# Mutating a minibinder against an Archangium DUF6036 nucleotidyltransferase

How do you get a grip on a surface made mostly of loops? That was the problem at this site on a DUF6036 family nucleotidyltransferase from Archangium. It is rich in glycine and alanine, which offer little side chain to hold, and any polar group that a binder buries there has to be compensated for the water it loses.

The target sequence, which may be one domain of the protein: MREHDATLLEQFLRAVDDELETAQEIIIIGGAALSIAYRNSYATRDIDLWSNPSPAFWAACQRARARLQLDVPVSPAGVAQAPQDFESRLLRVEHLGLKQLTVWVPERHDLALMKTVRGAANDLEAIREMHEEAPLVLETLIARFHETDVIGSRGMFRLAFLEVVALLFGEPVAQQAAAGL

The starting minibinder, 71 residues long: HLSERQIYILIAEYILFGELGIPEENVINVDIRLEVDEDGNQYFYVEWDQYDDDGNKLEPKETKKYIKKNQ

All structures and outcomes here are computed predictions, and none was checked by experiment.

In the starting model, the binder's first helix laid R5, Y8 and I9 against target V79, while I9 and F17 reached target I151. The binder loop from E24 to V30 ran past target R118 and the stretch from I151 to F157, and the first strand then returned to target V79. Each mutant was made from the current lead, initially this design, and compared with it. All mutations are in the binder.

## E13F + F17S + N29E

If E13F + F17S + N29E was applied, predicted binding went down sharply. Binder E13 had only grazed target I151, F17 had covered target I151 and G152, and N29 had rested against target R118. The mutant could not be placed reliably, so its contacts were unknown. Losing the ring at position 17 may have hurt, but that mutation was never tried alone.

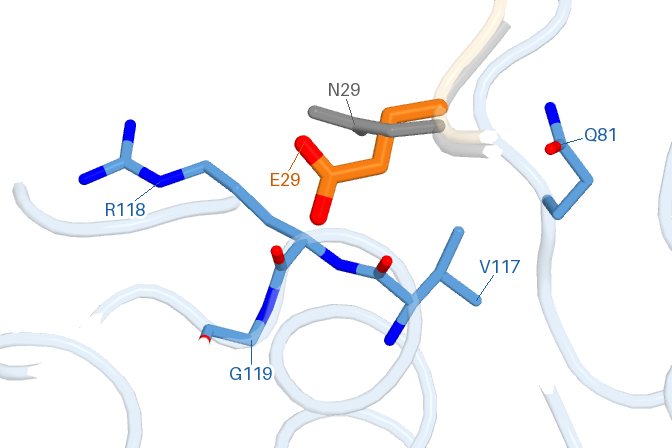
N29E, with the mutant laid onto the earlier design's pose, showing the old side chain in gray, the new one in orange and target Q81, V117, R118 and G119 in blue. Each close-up shows one of several predicted models, with close polar atoms joined by dashes; the discussion ignores those that don't recur across predictions.

## N29E

The N29E mutation by itself compromised predicted affinity. A glutamate beside target R118 looks like a salt bridge on paper, yet replacing the asparagine left no trustworthy pose. Perhaps a charge was too costly to desolvate there. The drop was smaller than for the triple mutant, suggesting that the other mutations had together added damage.

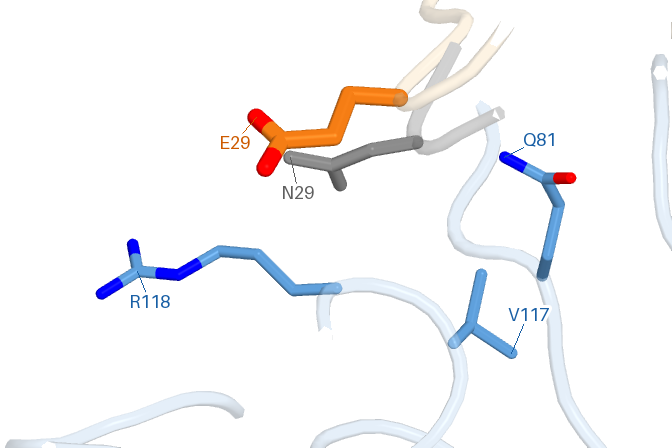
N29E beside target Q81, V117 and R118.

## A12R + E24I + Y51H

Variant A12R + E24I + Y51H behaved in the model as a severely compromised binder. Binder A12 had brushed target I151, E24 had shared a backbone hydrogen bond with target S153, and Y51 had leaned on target M156. No dependable complex emerged. Arginine may have been too large for the alanine's space, though any of the three could have contributed.

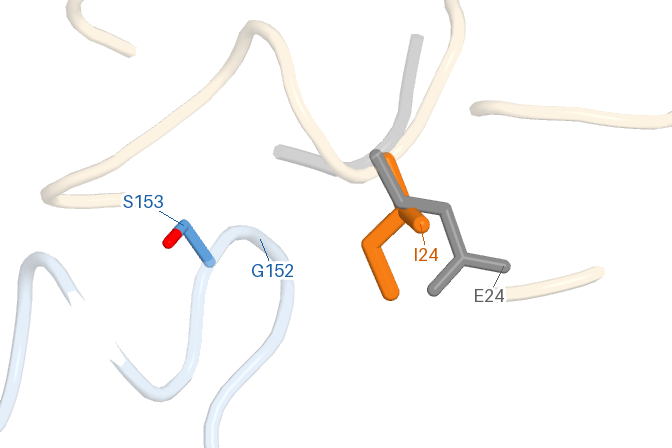
E24I with target G152 and S153.

## R5T + E24D + Y51D

When R5T + E24D + Y51D was introduced, the predicted complex was weaker and its geometry uncertain. Binder R5 had lain along target W50 and V79 and hydrogen bonded to the backbone of target A80, a reach that threonine probably could not match. Aspartate could in principle keep position 24's backbone bond to target S153, but seemed a poor substitute for the ring of Y51 against target M156.

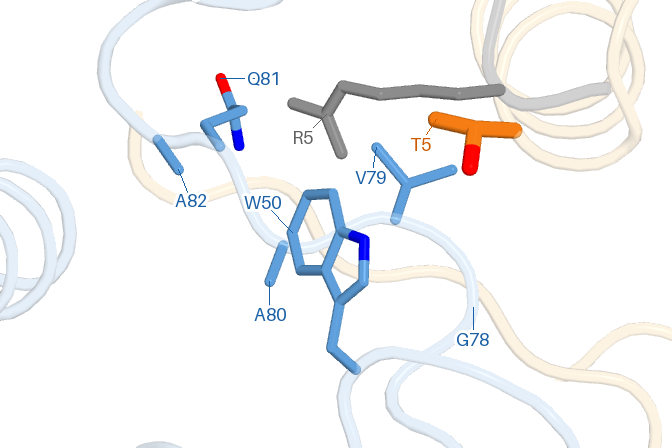
R5T near target W50 and the loop from G78 to A82.

## R5F

With R5F, the model suggested, the binder may well have bound less avidly. Phenylalanine still met target W50 and also touched Q81, but it gave up the contact with target V79 and the bond to A80. Arginine apparently did two jobs, offering a long stem for packing and a hydrogen bond donor at its tip, and a phenyl ring has no such donor.

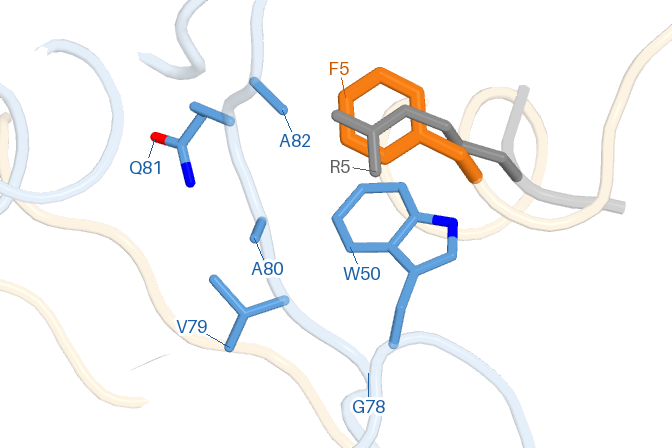
R5F with target W50, V79, A80 and Q81.

## R5Y + E24L + N29E

Next to the current lead, R5Y + E24L + N29E was predicted to bind far worse. It altered the residues facing target W50, S153 and R118 all at once, and no credible pose remained. N29E and a different aromatic residue at position 5 had each hurt alone, so their kinds of damage may have combined here.

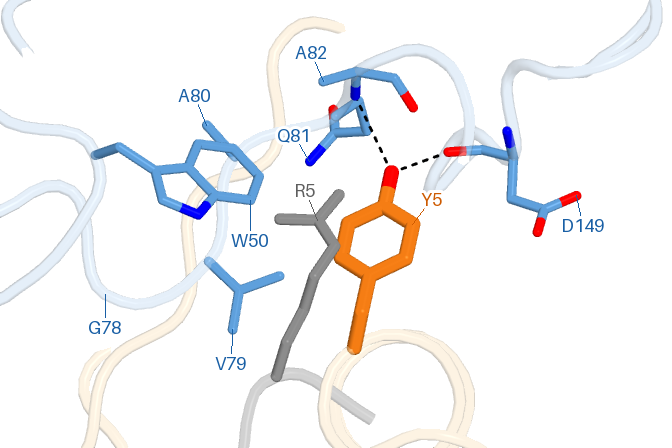
R5Y among target W50, G78 to A82, and D149.

## E13W

If E13W was applied, computed binding stayed about flat. Glutamate had scarcely reached target I151, and tryptophan found no lasting contact, so its extra surface apparently went unused. The starting design remained the current lead.

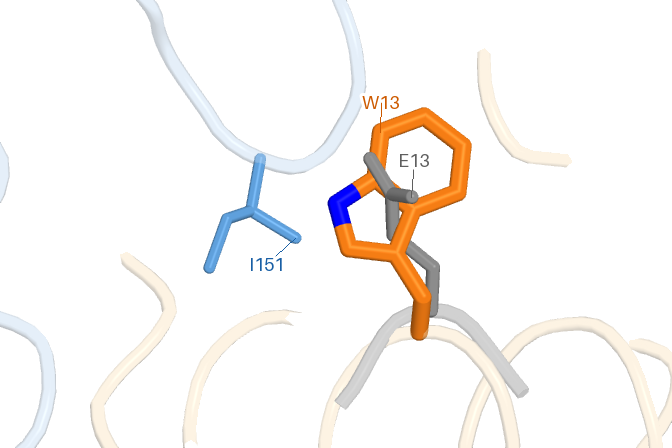
E13W and target I151.

## D31M

The D31M mutation boosted predicted affinity and was carried forward. Aspartate, on the binder's first strand, had hydrogen bonded to the backbone of target V79, whereas methionine spread across target A77, G78 and A80. These small residues present a shallow surface, and covering it with a flexible nonpolar chain was probably worth more than the polar bond.

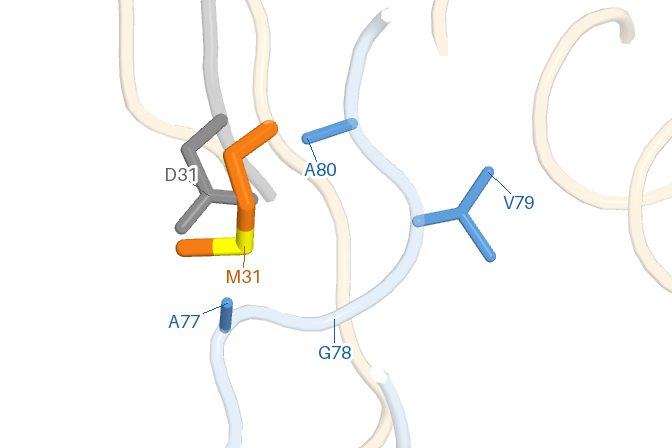
D31M along target A77, G78, V79 and A80.

## M31L

Variant M31L behaved in the model much like the current lead. Leucine touched target G78, V79 and A80, trading methionine's contact with A77 for one with V79. Nonpolar coverage seemed to matter more than exact shape, and M31 stayed.

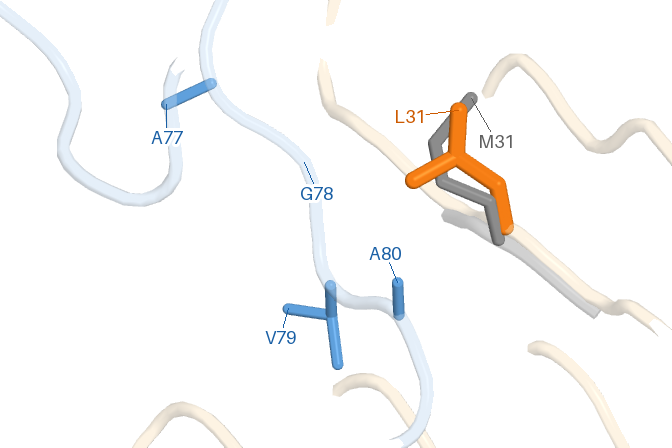
M31L beside the target loop from A77 to A80.

## R33Y

When R33Y was introduced, the modelled complex was weaker. Arginine, further along the same strand, had rested on target P76, while tyrosine met target A77 and G78 instead. Elsewhere, binder R5 lost its bond to target A80 and binder I28 lost touch with target F157. Accommodating the ring may have shifted the wider interface.

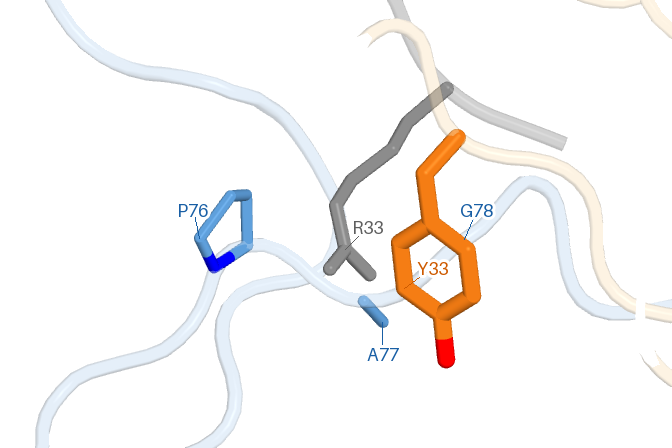
R33Y with target P76, A77 and G78.

## N26D + V27I + M31K

With N26D + V27I + M31K, the binder was expected to bind much less avidly. Loop position 26 had no stable partner before or after, and isoleucine kept valine's contacts with target G152 and S153. Lysine, however, only skimmed target V79 in place of methionine's broad coverage, and binder F17 slipped off target G152. That made M31K the likeliest culprit, although it was not isolated.

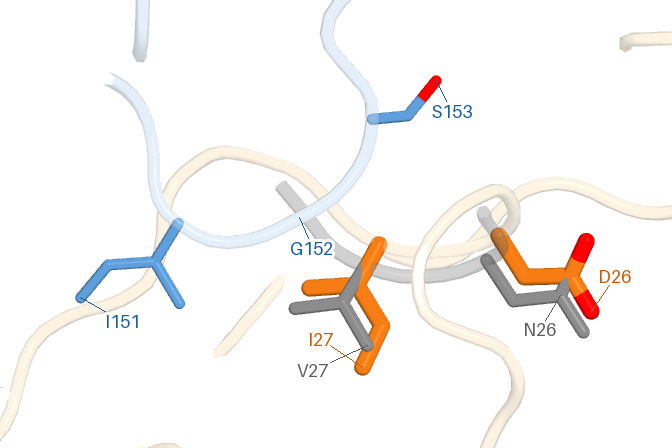
V27I and N26D near target I151, G152 and S153.

## E25I

Next to the current lead, E25I was predicted to bind about equally well and was not kept. This loop glutamate had lightly touched target S153 and M156, and isoleucine hydrogen bonded to S153 through its backbone. The new side chain seemed to add nothing of its own.

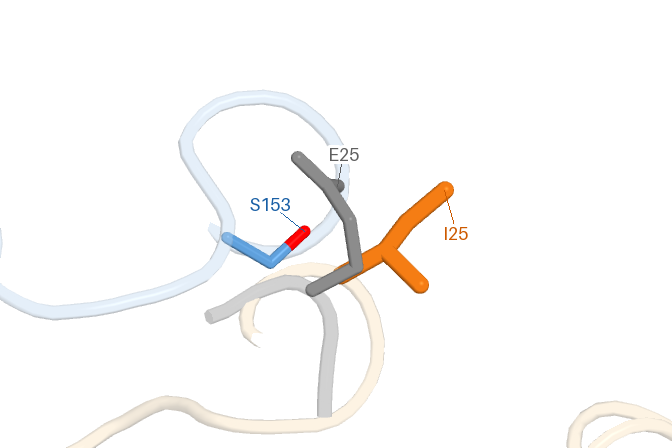
E25I beside target S153.

## V27Q

If V27Q was applied, predicted binding held roughly level. Glutamine preserved the contact with target G152 and the backbone bond to S153. Binder R5 exchanged its bond to target A80 for a salt bridge with target D149, binder E13 bonded to the backbone of target G152, and binder F17 left target I151 and G152. Gains and losses may have cancelled, and the lead was unchanged.

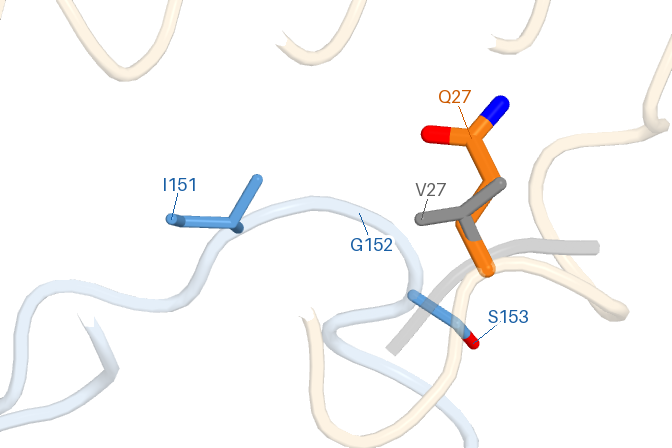
V27Q with target I151, G152 and S153.

## V27F + I32V + Y51F

Together, the V27F + I32V + Y51F mutations raised predicted affinity, and all three entered the lead. Binder F27 kept valine's contacts and also reached target I151. V32 retained the backbone bond to target V79 and nestled against that residue, while F51 sat on target M156 as tyrosine had. Binder K57 gained a bond to the backbone of target R118, and F17 withdrew from target I151 and G152. The new ring at 27 may have taken over from F17, but the credit could not be assigned to any one mutation.

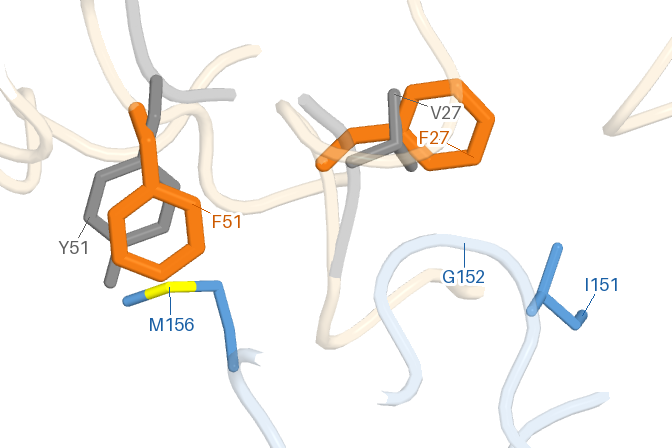
V27F and Y51F with target I151, G152 and M156.

## N26R + M31K + V32I

Variant N26R + M31K + V32I behaved as a poorer binder in the prediction. Position 26 again stayed clear of the target, and isoleucine made the same contacts with target V79 as valine. Lysine only brushed target A77, V79 and A80, where methionine had lain on G78 and A80. Binder R5 also lost target W50, and binder R33 lost target A77. Both mutants carrying M31K thus fell behind, consistent with a charge being unwelcome there.

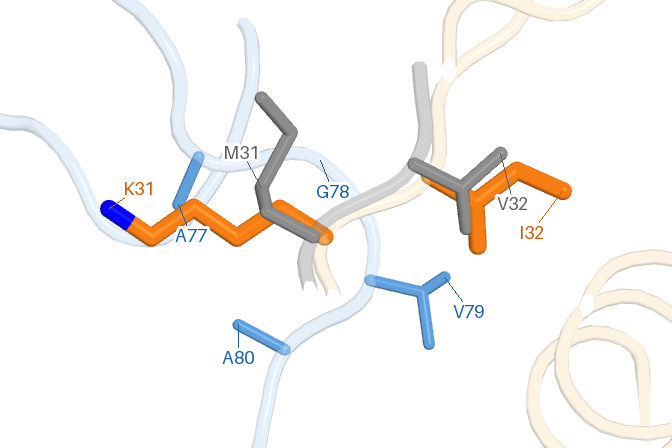
V32I and M31K along target A77 to A80.

## I28L

When I28L was introduced, the computed complex was tighter, and this mutant became the current lead. Isoleucine, in the binder loop, had contacted target M156 and F157. Leucine held both and added target V150, although binder M31 lost target A80. Moving the branch one carbon outward probably let a side chain of the same size fit this hydrophobic patch better.

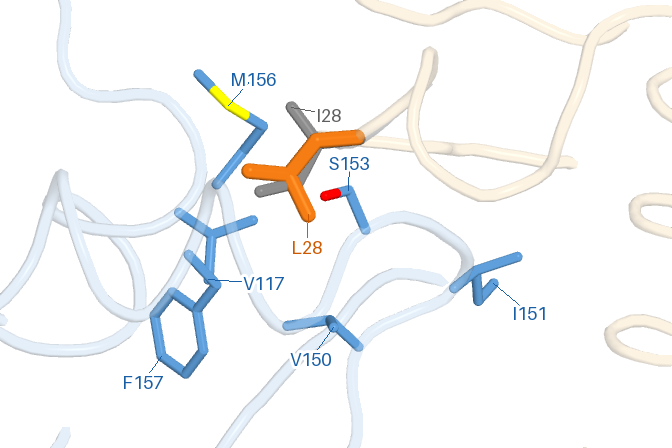
I28L among target V117, V150, I151, S153, M156 and F157.

## V30H

With V30H, the binder may well have bound less avidly, according to the model. Valine had pressed against target I151 and bonded through its backbone to target Q81, while histidine met target R118 instead. Binder N29 moved from target R118 to I151, which binder A12 now also contacted, but L28 lost target M156 and E25 lost its bond to target S153. The larger, more polar ring apparently pulled the loop out of its seat, and valine stayed.

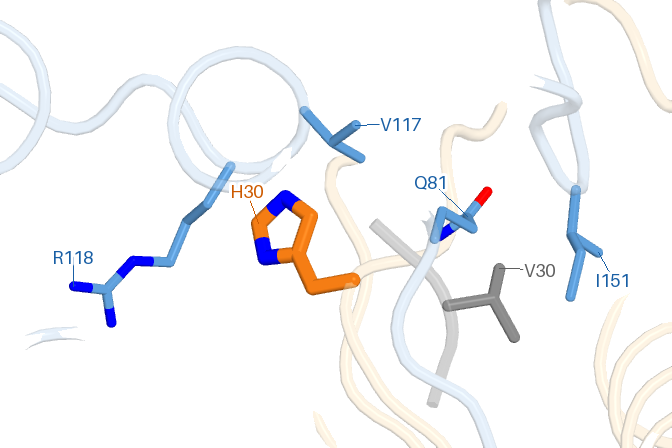
V30H near target Q81, V117, R118 and I151.

## V27F + I28L + D31M + I32V + Y51F

The best design overall carried these five mutations. It was predicted to bind far better than the start, with a confidently modelled interface.

Its sequence: HLSERQIYILIAEYILFGELGIPEENFLNVMVRLEVDEDGNQYFYVEWDQFDDDGNKLEPKETKKYIKKNQ

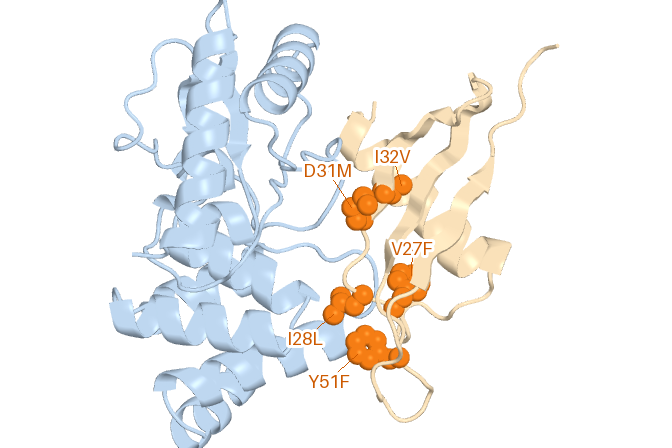
The whole final complex, with the target in pale blue, the binder in pale orange and the side chains that differ from the start as orange spheres.

The predictions favored a binder that held the target's loops through its own backbone and covered the surrounding surface with nonpolar side chains. Binder positions 24, 25 and 27 hydrogen bonded to target S153, position 30 to Q81, and position 32 to V79.

The clearest side chain preferences were methionine or leucine at 31 over target G78, and leucine at 28 against target V150, M156 and F157. Phenylalanines at 27 and 51 with valine at 32 were favored as a set. The models also favored keeping arginine at 5 beside target W50, neutral asparagine at 29 beside target R118, and compact valine at 30 against target I151, while the hydrophobic replacements tried alone at 13 and 25 bought nothing. They argued against aromatic rings at 5, tyrosine at 33, glutamate at 29, histidine at 30 and, most likely, a charge of either sign at 31.